Side-chain recognition between a nanobody and a Vibrio cholerae transferase

The target was the probable apo-citrate lyase phosphoribosyl-dephospho-CoA transferase of Vibrio cholerae serotype O1: MSHHPDLSVSLDQLLLRKEVRVRQQGEWLKRHSLPLVSFTVNMPGAVKLNAASQTVMDAGMRAIQELCQKTGWRQVACQLLVEKTGPEAFVVIQAPSASMLKKAMMKIEREHPLGRLMDLDVIDVDGHIISRQGAQLPRRRCLLCERDAVICARSRRHSVEALLAKIEEMTHDYSCCA

The starting binder was a 119-residue nanobody: EVQLLESGGGEVQPGGSLRLSCAASGFTFSIYVMSWYRQAPGKQREWVSHIFFIGLTYYAESVKGRFTISRDNAKNTLYLQMSSLRAEDTAVYYCARAGRVRITKVDVWGQGTLVTVKP

Backbone model:
Amino acid sequence: MSHHPDLSVSLDQLLLRKEVRVRQQGEWLKRHSLPLVSFTVNMPGAVKLNAASQTVMDAGMRAIQELCQKTGWRQVACQLLVEKTGPEAFVVIQAPSASMLKKAMMKIEREHPLGRLMDLDVIDVDGHIISRQGAQLPRRRCLLCERDAVICARSRRHSVEALLAKIEEMTHDYSCCA
Amino acid sequence: EVQLLESGGGEVQPGGSLRLSCAASGFTFSIYVMSWYRQAPGKQREWVSHIFFIGLTYYAESVKGRFTISRDNAKNTLYLQMSSLRAEDTAVYYCARAGRVRITKVDVWGQGTLVTVKP
């Protein structure tokens, strides 16, 4: 037991959680036979559960609810999971197609003030993850620069500290101004 | 101005109970992880407990099962219910607002309230 748990998680814990998540996705798809949104928070560093990541999850869940109200798409089921590996959610939505659902999720990621911190994966009833390319949507931008987020992260252009400072600013501004 | 004001400290016999309160003002209390720390005479300040705004709680091993952290977001108040108090619990207890990303980095401290457990 740590003396002062900062809730740090190891790579092994994150990989195990990812494996369990994939199994859970399959169970949800089998149970409901509808497209599934698997929502995680993009949080750099070893601490995944904090005030910022919880703010992002709350914001994303509200954004999904608002989308369902506007489109008339029914939210059939959801589950919120809060663990040291970060907040996660599964949301089953009766949308016209998994592709249309993915386009809507990517719009949230692009347009919501906290959207760049949201990872809103859509999985079709056959278990296939709907890619950005298959949905004809633009790639995610870096938090600190306008480069492609994947390319920027691979090149390690920004320190974990700089990314965390930006996230603190984004989530604080969202909470104070919303 | 952001303020955290502790109360409820005092003297108690071993095995006794106390409830500490922390009144928060000047910020949106309901969106922060809040914490208790304590500092015994001649020792470094140590973490006691965290509470997340969704209700999740964490405790130092030395107090687990004896202390209960809680919050009332409508009253902007943090609490620490202490039971089965021991001499080693004697300390100044501090209310703290945790940093939004690094919860072990305290960005606001209270003034502290003294708890003395008589031998």
């Amino acid at each position: 037991m740590s003396h002062h748990p900062d809730l740090s998680v190891s790579l092994d814990q994150l990989l195990l959680r990812k494996e369990v998540r994939v199994r859970q996705q399959g169970e949800w798809l089998k149970r409901h036979s509808l497209p599934l949104v698997s929502f995680t928070v993009n949080m750099p560093g070893a601490v995944k559960l904090n005030a910022a990541s919880q703010t992002v999850m709350d914001a994303g869940m509200r954004a999904i609810q608002e989308l369902c109200q506007k489109t008339g798409w029914r939210q059939v089921a959801c589950q919120l999971l809060v663990e040291k590996t970060g907040p996660e959610a599964f949301v089953v939505i009766q949308a016209p197609s998994a592709s249309m659902l993915k386009k809507a999720m990517m719009k949230i990621e692009r347009e919501h003030p906290l959207g760049r911190l949201m990872d809103l994966d859509v999985i079709d009833v056959d278990g296939h993850i709907i890619s950005r390319q298959g949905a004809q949507l633009p790639r995610r931008r870096c938090l600190l620069c306008e480069r492609d987020a994947v390319i920027c992260a691979r090149s390690r252009r920004h320190s974990v500290e700089a990314l965390l400072a930006k996230i603190e600013e984004m989530t604080h501004d969202y909470s104070c101004c919303a | 101005e952001v303020q955290l004001l502790e109360s409820g400290g005092g003297e108690v016999q071993p095995g006794g109970s106390l409830r500490l309160s922390c009144a928060a003002s000047g910020f949106t209390f309901s969106i922060y992880v809040m914490s208790w720390y304590r500092q015994a005479p001649g020792k470094q300040r140590e973490w006691v407990s965290h509470i997340f705004f969704i209700g999740l709680t964490y405790y130092a091993e030395s107090v687990k099962g004896r202390f209960t952290i809680s919050r009332d977001n409508a009253k902007n108040t943090l609490y620490l219910q202490m039971s089965s108090l021991r001499a080693e619990d004697t300390a100044v207890y501090y209310c703290a607002r945790a940093g939004r990303v690094r919860i072990t980095k305290v960005d606001v401290w209270g003034q502290g309230t003294l708890v003395t457990v008589k031998p």

The site comprised the target's N-terminal tail, the loop and helix around N50 to D58, a strand bearing V82, and the C-terminal helix. The nanobody met it with all three binding loops, CDR1 to CDR3, and part of its framework. Both chains are numbered sequentially, without an antibody numbering scheme. All structures and effects on binding were computed, and are plausible estimates rather than measurements.

With R100L and R102K in CDR3, the first candidate's predicted binding weakened. Binder R100 had hydrogen-bonded to target T55 and T171, and binder R102 had formed a salt bridge with target E161. No reliable pose emerged, so the loss of these polar links was only a possible cause. The starting design was kept.

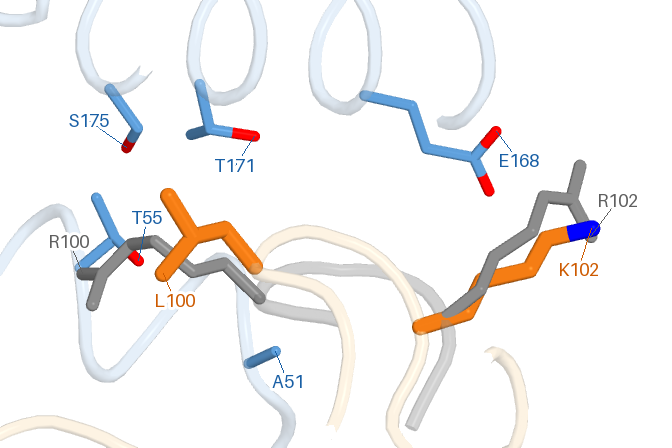
R100L and R102K near target A51, T55 and T171, with the old binder overlaid on the new pose, old side chains gray, new ones orange and target residues blue. Only one of the repeated predictions is pictured each time, with dashes for its possible hydrogen bonds; the description keeps to bonds found in a majority of the models.

With F53L in CDR2, the binder was predicted to grip the target better. Leucine lay against target A51 and Q54, as phenylalanine had, and its backbone gained a hydrogen bond to Q54. The smaller side chain probably let the main chain settle against the helix. This became the best design so far.

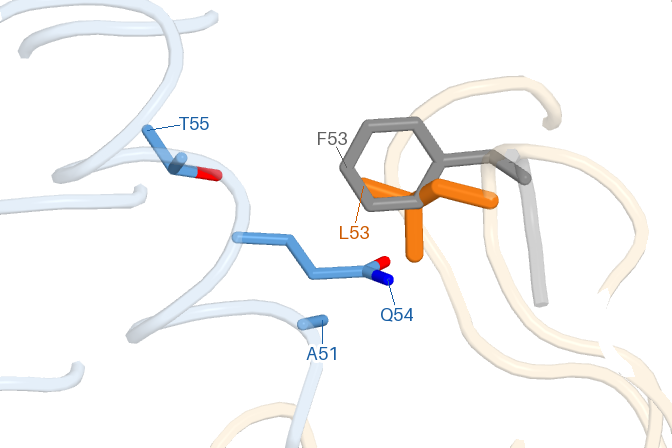
F53L beside target A51, Q54 and T55.

Introducing R100L and K105E in CDR3 lowered predicted binding, and both were discarded. Leucine preserved the backbone hydrogen bonds to target A51 and A52 and still touched H172, but could not reproduce arginine's bonds to T55 and T171. Binder position 105 made no lasting contact in either form. Losing arginine was thus the likelier cause, although the charge reversal could have contributed.

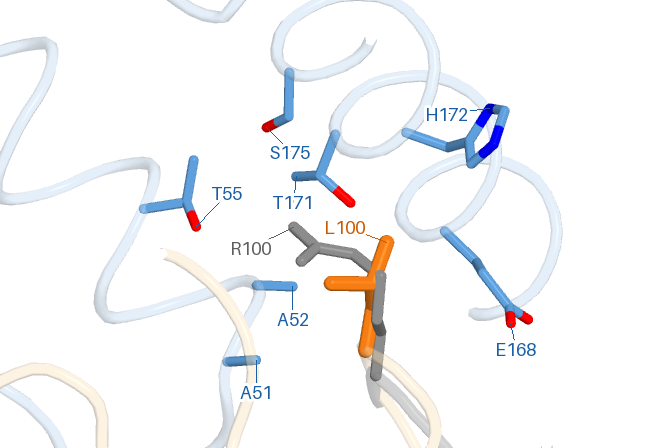
R100L among target A51, A52, T55, T171 and H172.

When V101T and T104W were present in CDR3, the binder's modelled hold loosened slightly. Threonine kept valine's contacts with target N50, L164 and E168 and added a hydrogen bond to E168. Tryptophan spread over target H4, P5 and L7, where the old residue had only grazed P5. These gains did not explain the small decline, and neither mutation was retained.

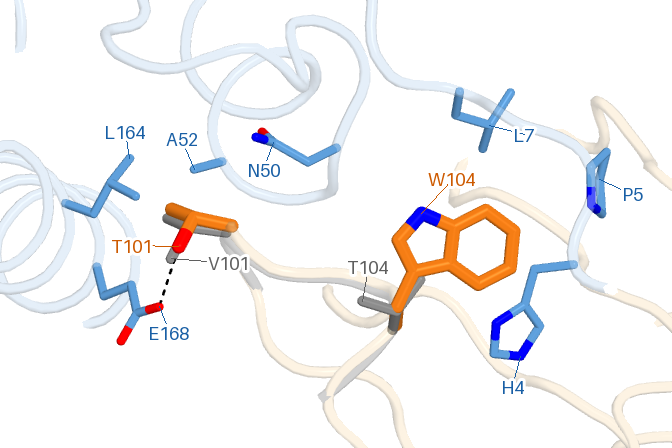
V101T and T104W with target H4, P5, L7, L164 and E168.

With I54F in CDR2 and I103P in CDR3, computed binding improved. Binder I54 had touched only target V82, whereas phenylalanine also reached Q54, M57, D58 and L80, spanning helix and strand. Proline kept isoleucine's contacts with target L7 and N50. The ring's wider coverage of a partly nonpolar patch was a plausible explanation, but proline might also have stiffened its loop. Both entered the best design so far.

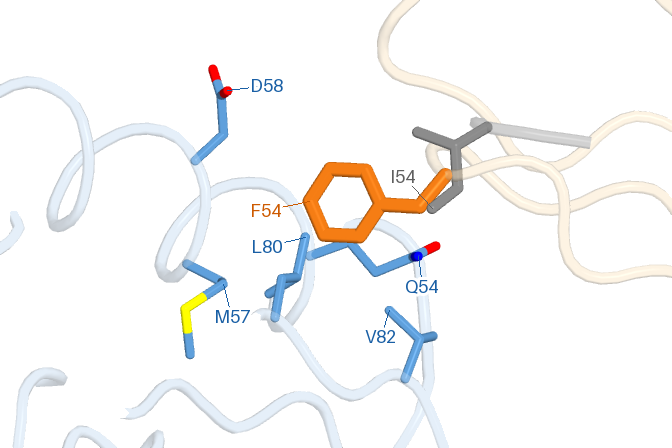
I54F against target Q54, M57, D58, L80 and V82.

With I31F in CDR1 and G99S and R100A in CDR3, the binder was expected to grip about the same. Alanine kept only the backbone bonds to target A51 and A52. Meanwhile, serine hydrogen-bonded to target E168, and phenylalanine added target T55 to the existing contact with S175. These gains may have offset the missing arginine. The candidate was not adopted.

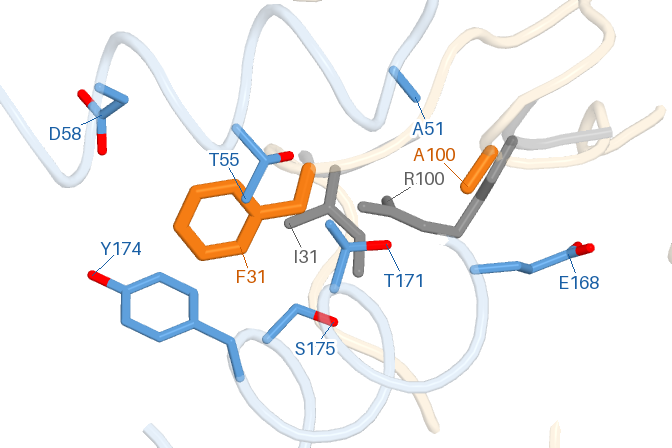
R100A and I31F near target A51, T55, T171 and S175.

Introducing L53F, a reversion in CDR2, sharply lowered predicted binding. The ring touched target L49 and N50 as well as A51 and Q54, but the backbone bond to Q54 disappeared. Binder V33 also lost target A51, and binder F52 lost target Q54, suggesting that the extra bulk displaced its neighbours. Leucine stayed.

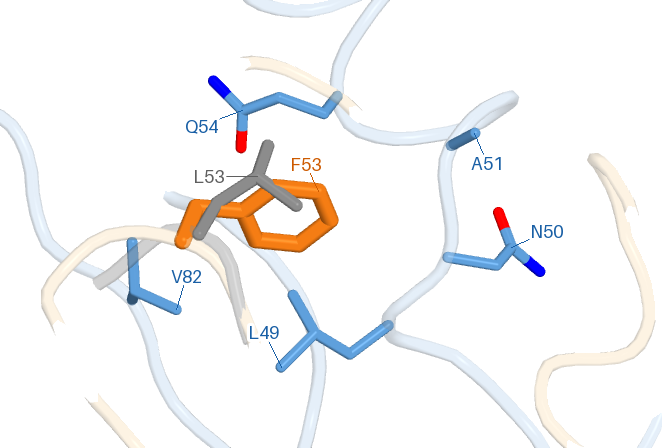
L53F near target L49, N50, A51 and Q54, with the old binder overlaid on the new pose.

When G99S and R100A were the only mutations, the predicted hold loosened greatly, and the pair was rejected. The binder could not be placed with confidence, leaving unknown what replaced arginine's links to target T55 and T171. The same pair had been tolerated alongside I31F, which implied that phenylalanine at binder position 31 had compensated for it.

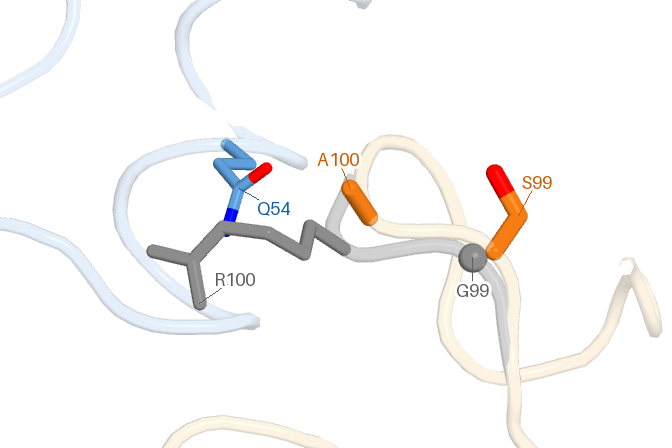
R100A and G99S with target Q54, the old binder overlaid on the new pose.

With I31Y, F54T and P103H, one in each loop, computed binding weakened markedly. Tyrosine gained hydrogen bonds to target D58 and R62. Threonine bonded to target Q54 but gave up M57, D58 and L80, while histidine kept target L7 and lost N50. The new polar bonds apparently could not make up for lost packing, though no single mutation could be blamed. None was kept.

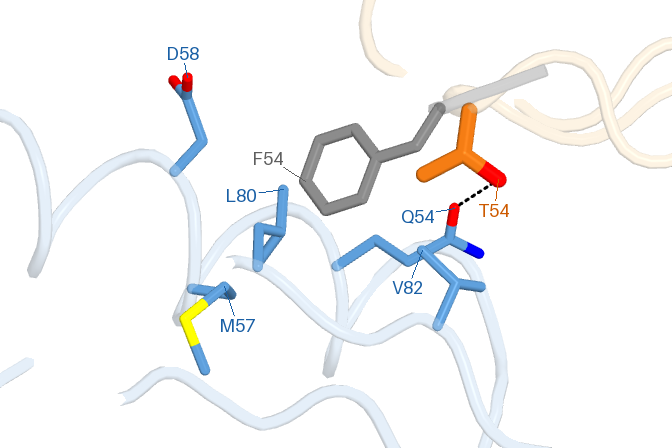
F54T beside target Q54, M57, D58, L80 and V82.

With the reversions F54I and P103I, together with R100P in CDR3, the binder was predicted to grip far worse and was set aside. No dependable pose was available to explain this. Proline, however, lacks an amide hydrogen and constrains the main chain, so it may have disrupted the backbone pairing with target A51 and A52. The candidate also lacked the arginine side chain and the ring that had covered target M57 and L80.

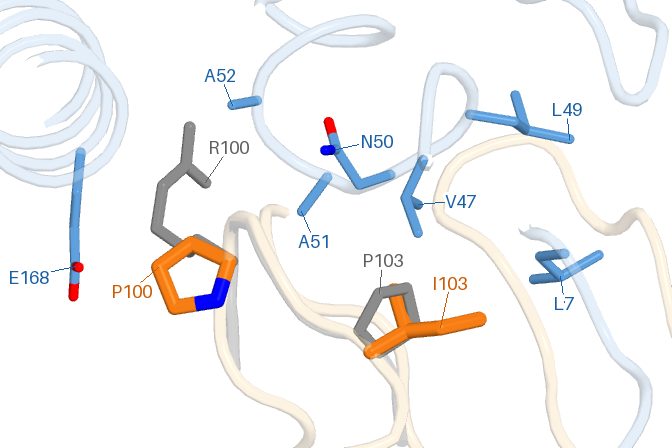
R100P and P103I near target L7, N50, A51 and A52.

Introducing I31F, L56I and G99S, one in each loop, raised predicted binding. Phenylalanine touched target T55 and Y174 as well as S175, bridging the helices. Isoleucine rested on target L49 and V82, which leucine had merely brushed, and serine came only lightly against target E168. Hydrogen bonds also appeared from binder T28 to the backbone of target S175, and from the backbone of binder F54 to target Q54. A closer nonpolar fit seemed the likely benefit, although the contributions were not separated. All three joined the best design so far.

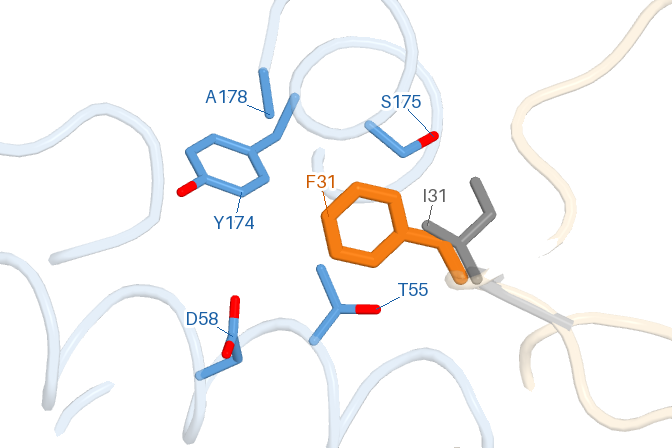
I31F among target T55, D58, Y174 and S175.

Once L53N was present in CDR2, the modelled hold loosened. Asparagine retained leucine's contacts with target A51 and Q54, including the backbone bond, and added a side-chain bond to Q54. However, binder F31 lost target T55, and binder F54 lost target D58. These shifts, or the cost of stripping water from an amide, may have outweighed the new bond. Leucine was retained.

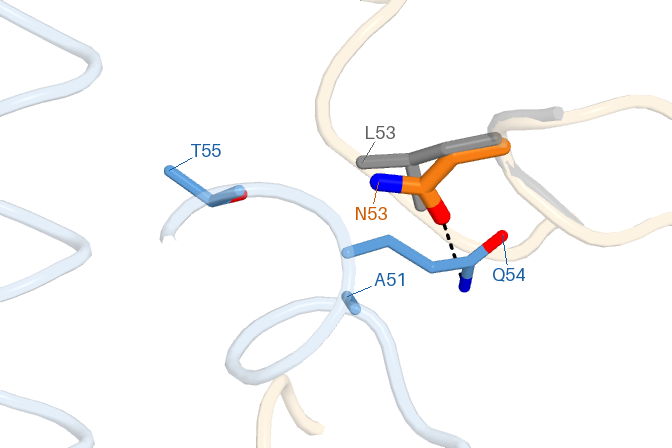
L53N beside target A51, Q54 and T55.

With Y58V in CDR2, predicted binding held about steady. Valine still touched target P5 but no longer reached L7, which binder F52 picked up instead. The tail apparently did not require an aromatic ring at this position, but the mutation offered no clear advantage and was not carried forward.

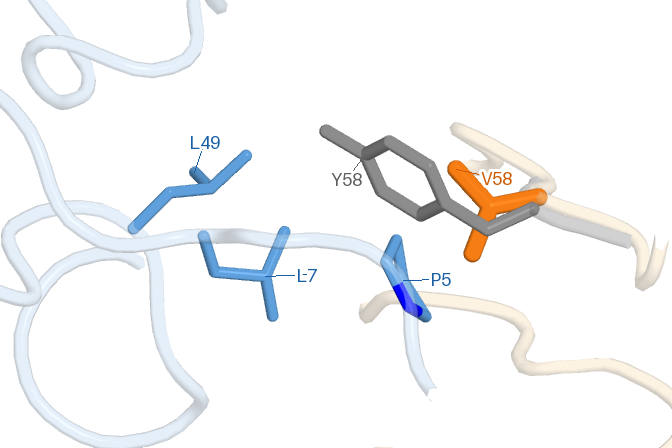
Y58V near target P5, L7 and L49.

With I56V in CDR2 and V101F in CDR3, the binder's computed grip was about the same. Valine kept target V82 but lost L49. Phenylalanine preserved the backbone bond to target N50 and extended beyond L164 and E168 to M43, A52 and I167. Nearby, binder R100 exchanged its hydrogen bond to target T55 for a salt bridge with E168. Gains and losses may have cancelled, and the best design so far stood.

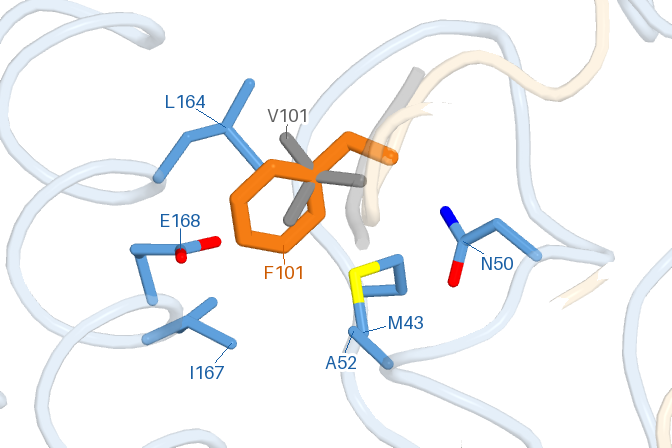
V101F among target M43, A52, L164, I167 and E168.

The best design overall carried I31F, F53L, I54F, L56I, G99S and I103P. It had a confidently modelled interface and was predicted to bind far better than the starting nanobody: EVQLLESGGGEVQPGGSLRLSCAASGFTFSFYVMSWYRQAPGKQREWVSHIFLFGITYYAESVKGRFTISRDNAKNTLYLQMSSLRAEDTAVYYCARASRVRPTKVDVWGQGTLVTVKP

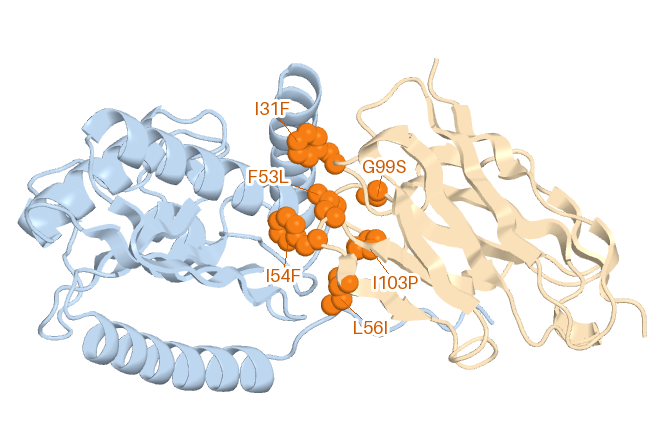
The whole final complex, with the target pale blue, the binder pale orange and the side chains that differ from the start as orange spheres.

For this target, the predictions favored nonpolar side chains fitted around backbone hydrogen bonds. They preferred phenylalanine at binder position 31, between target T55 and Y174, and at binder position 54, across target M57, L80 and V82, although each entered the design with other mutations. Binder I56 and P103 accompanied those gains, covering target L49 and L7 respectively. The clearest preference was at binder position 53, where leucine surpassed both the bulkier phenylalanine and the polar asparagine.

In CDR3, the predictions favored keeping R100, whose backbone paired with target A51 and A52 while its side chain linked T55 and T171. Binder positions 58 and 101 appeared to accept nonpolar residues of different sizes, and framework Y37 and W47, which held the target's tail, went untested. The changes to avoid were replacing R100 without compensation, crowding binder position 53, and exchanging nonpolar packing for side-chain hydrogen bonds.